# Nanobody mutations at the interface with a Plesiomonas shigelloides DUF559 domain-containing protein

Target sequence: MLVMSEIEARRLLGGQSAIKAKPTSDAKNKKAQERKLRSEVFAQLVGLPKPVSEYVFHPTRKWRLDFAWPEYRLALEIHGGVYSGGRHTRGAGFTEDREKMNEAALLGWTVIEATAEQVRSGKLRGWVERALQRRRIGG

Starting nanobody, numbered sequentially along the chain: EVQLVESGGGQVETGGSLRLSCQASGSISSLNFVAWFRQRPGKEREFVATIIILGGTATYGSSVKGRFTISRDNAKSTVYLQMNSLKPEDTAVYYCYAYRDGVESWGQGTQVTVSS

Nothing here rests on measurement; every structure and outcome is a prediction.

## The aromatic patch and its neighbors

With the starting nanobody as the reference, how does L54Q+Y97I fare?

Result: It ranks worse. In the reference, binder Leu54 grazes target Lys36, and binder Tyr97 rests against target Val46. The mutant cannot be placed reliably, and neither mutation can be blamed alone.

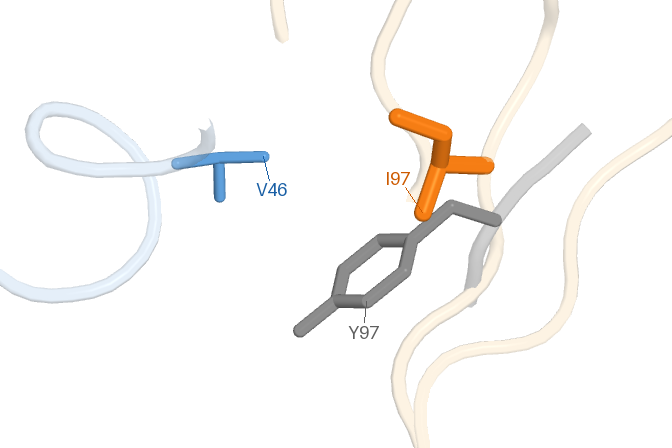
Y97I beside target Val46, with the old side chain gray, the new one orange and the target's residues blue. Throughout, dashed lines are the polar contacts of just the one model drawn; the text counts only contacts that most of the models share.

What does T50V+Y97W do?

Result: Computed binding goes down. Binder Thr50, which brushes target Ala43, loses its hydroxyl, while the ring facing target Val46 grows. Crowding is possible, but there is no dependable pose to check.

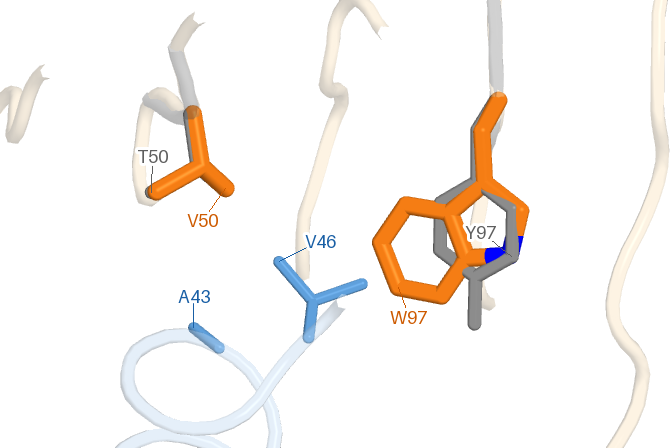
T50V+Y97W overlaid on the reference pose, with target Ala43 and Val46.

How does Y99K, in CDR3, affect the complex?

Result: It is predicted to destabilize the complex severely. Binder Tyr99 touches target Phe42 only lightly, and the mutant's placement is uncertain, so contacts do not explain so large an effect. A flexible, positive side chain may be a poor substitute for a ring beside this nonpolar residue.

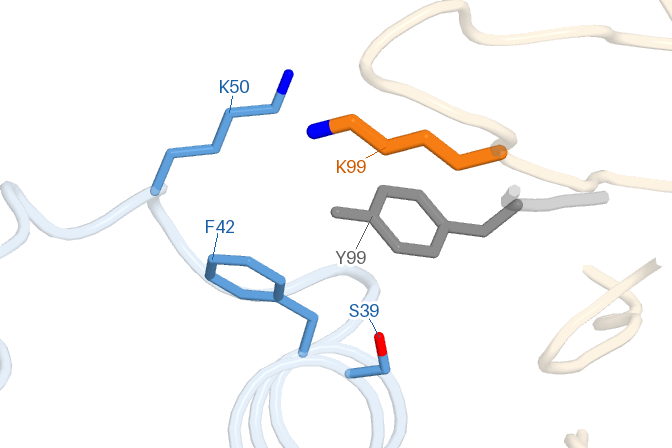
Y99K overlaid on the reference pose, with target Ser39, Phe42 and Lys50.

What happens with Y97S+Y99I?

Result: Predicted affinity falls sharply. The rings facing target Val46 and Phe42 are both removed, and no clear binding arrangement emerges. Small, polar serine and branched isoleucine may cover this surface less well, though their effects cannot be separated.

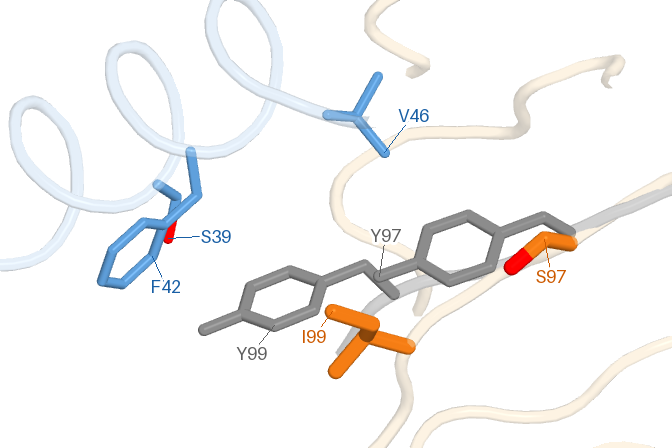
Y97S+Y99I overlaid on the reference pose, with target Ser39, Phe42 and Val46.

Where does F33I+Y97T rank?

Result: This mutant ranks worse. Binder Phe33, in CDR1, spans target Phe42, Ala43 and Val46, sharing the last with binder Tyr97. Smaller side chains plausibly leave gaps, but the new contacts are unresolved.

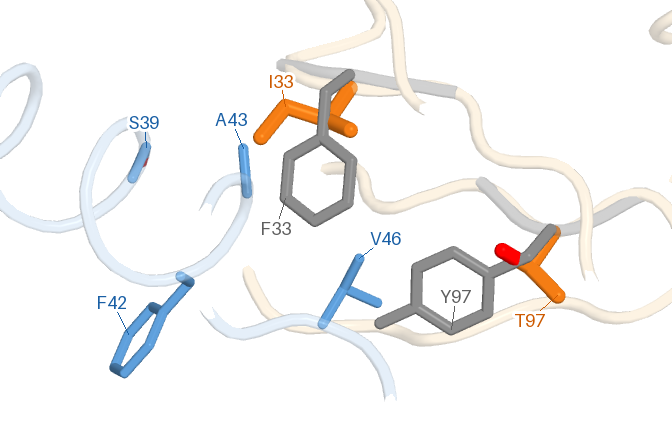
F33I+Y97T overlaid on the reference pose, with target Ser39, Phe42, Ala43 and Val46.

What is the effect of N32G, also in CDR1?

Result: The mutation is predicted to be damaging. Binder Asn32 lies against target Ser39 on a helix. Glycine has no side chain to offer and may loosen the loop, although the mutant's pose is too uncertain to tell.

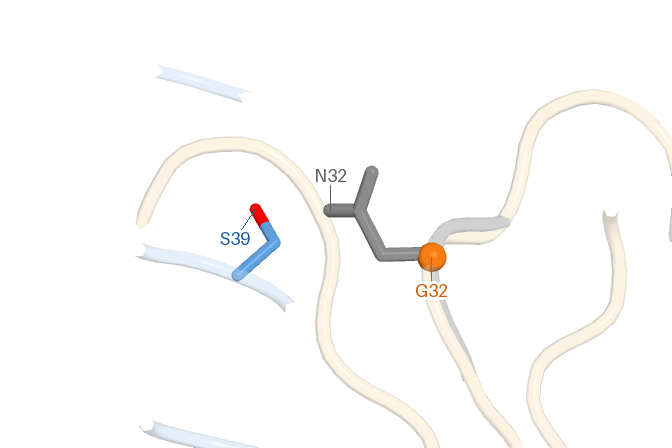
N32G overlaid on the reference pose, with target Ser39.

How does F33L+Y99V compare with the reference?

Result: Predicted affinity falls, so the starting nanobody remains the reference. Both binder rings that meet target Phe42 become aliphatic, and no trustworthy pose results. Hydrophobicity alone seems insufficient at one or both positions.

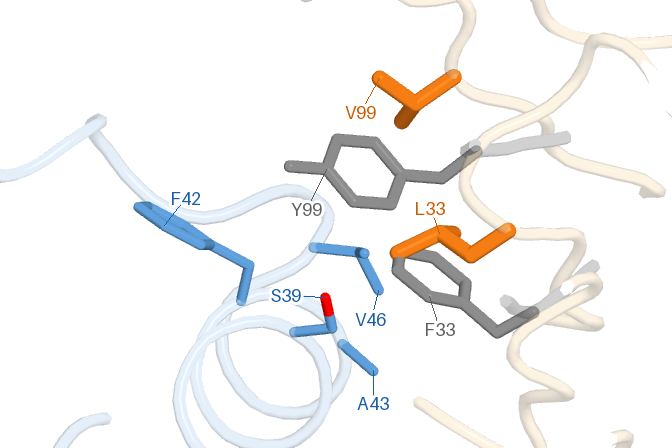
F33L+Y99V with target Ser39, Phe42, Ala43 and Val46.

## CDR2 and CDR3 side chains

What does L54E do?

Result: Computed binding goes up, and this mutant becomes the reference. Binder Leu54 only skims target Lys36, and Glu54 holds no steady contact, so no salt bridge accounts for the gain. Elsewhere, binder Asn32 gains a hydrogen bond to target Ser39, while binder Thr59 loses its packing against target Gln44 but keeps their hydrogen bond. Glutamate may suit this positively charged edge better than leucine does.

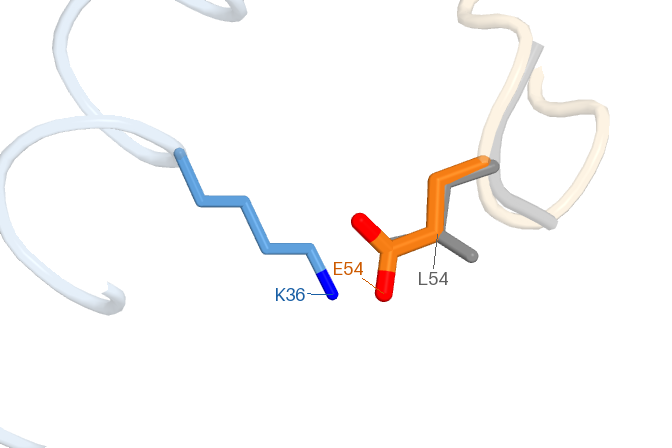
L54E beside target Lys36.

How does A58T fare?

Result: It ranks far worse. Binder Ala58 has no lasting contact with the target, and the mutant cannot be placed with confidence, so contacts offer no explanation. The larger, branched threonine might disturb the shape of CDR2.

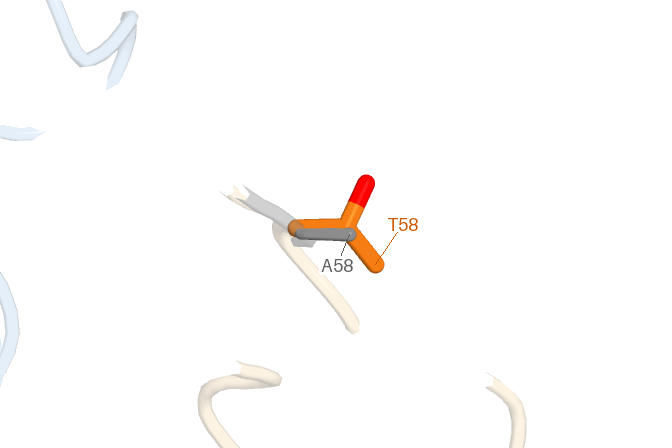
A58T overlaid on the reference pose, with no target residue near enough to draw.

What follows from T50W+D101W?

Result: Computed binding goes down steeply. In the reference, binder Thr50 just reaches target Ala43, and binder Asp101 leans on target Met1. The mutant's geometry is unsettled; either bulky tryptophan could fit poorly, and losing a negative charge could also matter.

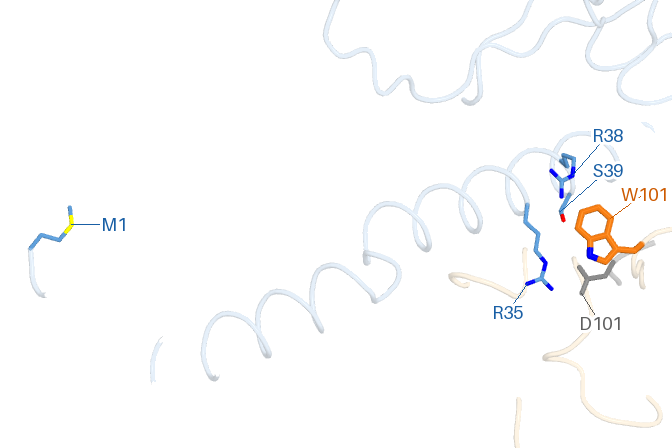
D101W with target Met1, Arg35, Arg38 and Ser39.

Does I52R change predicted affinity?

Result: Predicted affinity falls a long way. Binder Ile52 sits against target Glu40, with which arginine could in principle pair, yet no credible pose supports such a salt bridge. The site may lack room for a long, charged side chain.

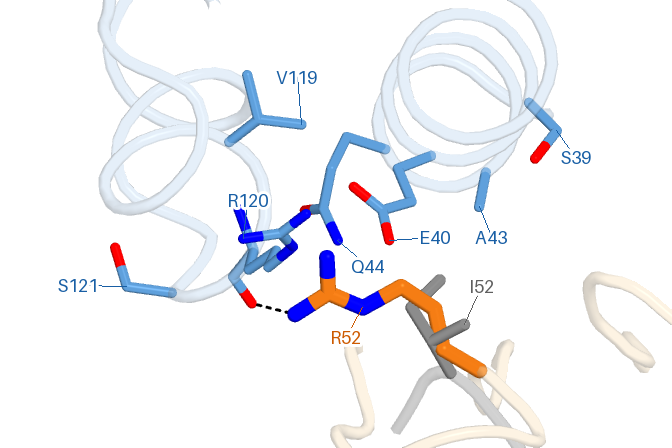
I52R with nearby target residues, including Ser39, Glu40, Ala43 and Arg120.

What does T59V+Y97V do to the complex?

Result: The pair is predicted to destabilize it greatly. Valine resembles binder Thr59 in shape but lacks a hydroxyl for hydrogen bonding to target Gln44, and Y97V removes the ring against target Val46. Either loss could contribute, and the mutant's contacts remain unclear.

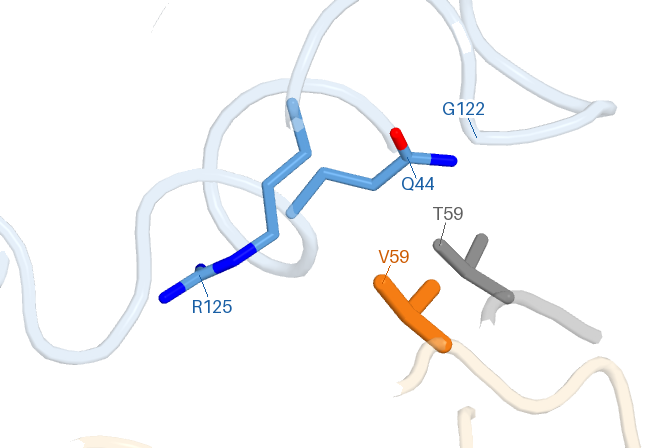
T59V with target Gln44, Gly122 and Arg125.

## The target helix around Ser39 and Ala43

Where does I52V+V103D rank?

Result: It ranks far better and becomes the reference, retaining L54E. Binder Val52, though shorter than isoleucine, meets target Ser39 as well as Glu40. Binder Ser30 gains a backbone hydrogen bond to target Arg35, and binder Thr57 now touches target Arg120, suggesting that the loops settle closer. Binder position 103 has no steady target contact before or after, but its new charge could contribute, so neither mutation earns sole credit.

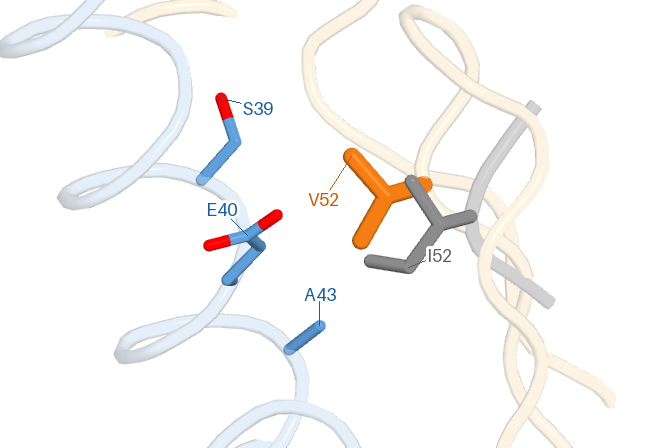
I52V with target Ser39, Glu40 and Ala43.

What is the effect of V52L?

Result: This mutation is predicted to be highly damaging. Binder Leu52 keeps the contact with target Glu40 but loses Ser39, and the nanobody shifts. The hydrogen bonds from binder Ser30 to target Arg35 and from binder Asn32 to target Ser39 disappear. So does a contact that binder Glu54 makes with target Lys36 in the current reference. Together with the arginine mutant, this suggests that position 52 needs a compact side chain.

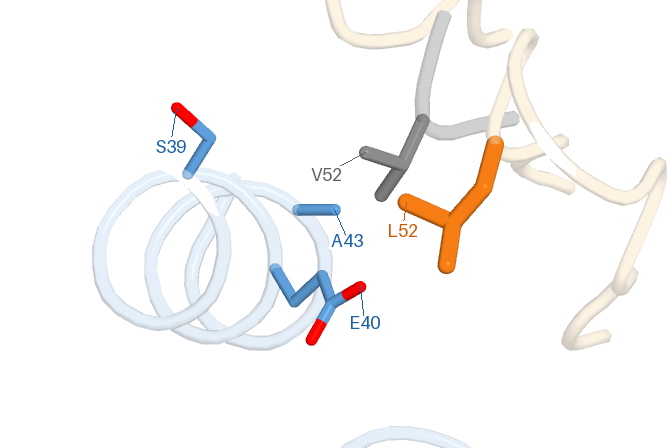
V52L with target Ser39, Glu40 and Ala43.

How does F33T+T50N fare?

Result: It ranks far worse. Binder Thr33 reaches only target Ala43, giving up Phe42 and Val46. Binder Asn50 trades threonine's packing against target Ala43 for a hydrogen bond to that residue's backbone and a contact with target Val46.

The pose also moves. Binder Phe47 meets target Gly47, and binder Glu54 forms a salt bridge with target Lys36 but nears the like charge of target Glu40. Binder Ser30 loses its hydrogen bond to target Arg35, and binder Asn32 lets go of target Ser39. The new contacts apparently fail to make up for those lost.

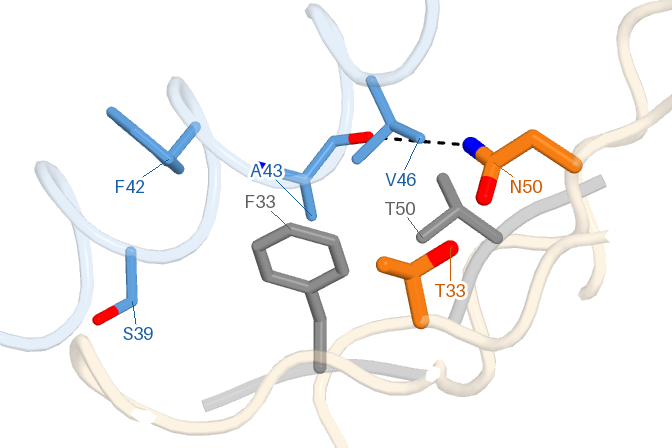
F33T+T50N with target Ser39, Phe42, Ala43 and Val46.

What happens with T50P+T57A?

Result: Predicted affinity rises, and both mutations are kept. Binder Pro50 and Ala57 rest against target Ala43 and Arg120 respectively, as the threonines do in the reference, while binder Thr59 gains a contact with target Gly122. Proline's rigidity or alanine's smaller size may improve the fit, but neither is tested alone.

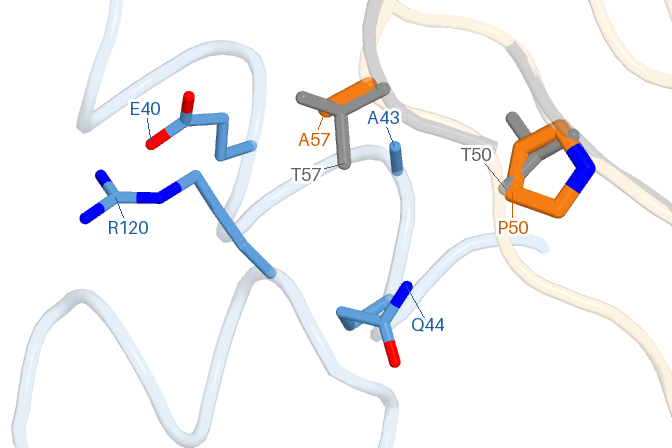
T50P+T57A with target Glu40, Ala43, Gln44 and Arg120.

## The interface as a whole

The best design carries T50P+I52V+L54E+T57A+V103D. It ranks far better than the starting nanobody, and its interface is predicted with confidence.

Final sequence: EVQLVESGGGQVETGGSLRLSCQASGSISSLNFVAWFRQRPGKEREFVAPIVIEGGAATYGSSVKGRFTISRDNAKSTVYLQMNSLKPEDTAVYYCYAYRDGDESWGQGTQVTVSS

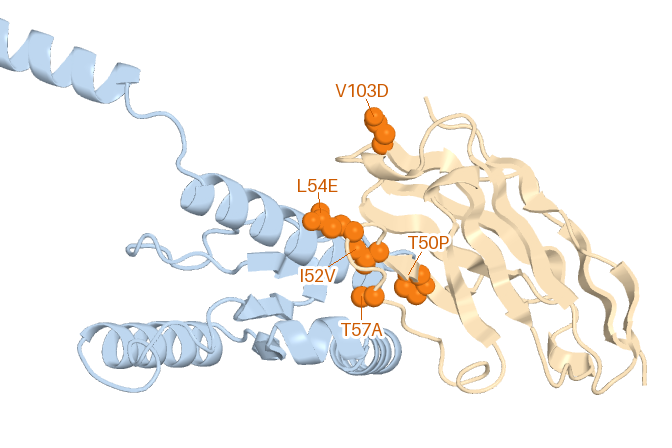
The final complex, with the target pale blue, the binder pale orange and the side chains that differ from the start as orange spheres.

The predictions favor an aromatic cover over target Phe42, Ala43 and Val46, supplied by binder Phe33, Tyr97 and Tyr99 alongside the untested framework residues Phe37 and Phe47. Polar contacts surround it in the final model. Binder Ser30, Asn32 and Thr59 hydrogen-bond to target Arg35, Ser39 and Gln44 respectively, and binder Asp101 and Glu104 form salt bridges with target Arg35 and Lys50.

In the binder's CDR2, the predictions favor compact valine at 52, glutamate over leucine at 54, alanine over threonine at 58, and Pro50 paired with Ala57. Asp103 accompanies a large gain, but its own contribution is unknown. They argue against longer side chains at 52, lysine at 99 and glycine at 32, and against the tested combinations that replace the aromatic residues, remove the hydroxyl at 59 or put tryptophan at 50 and 101.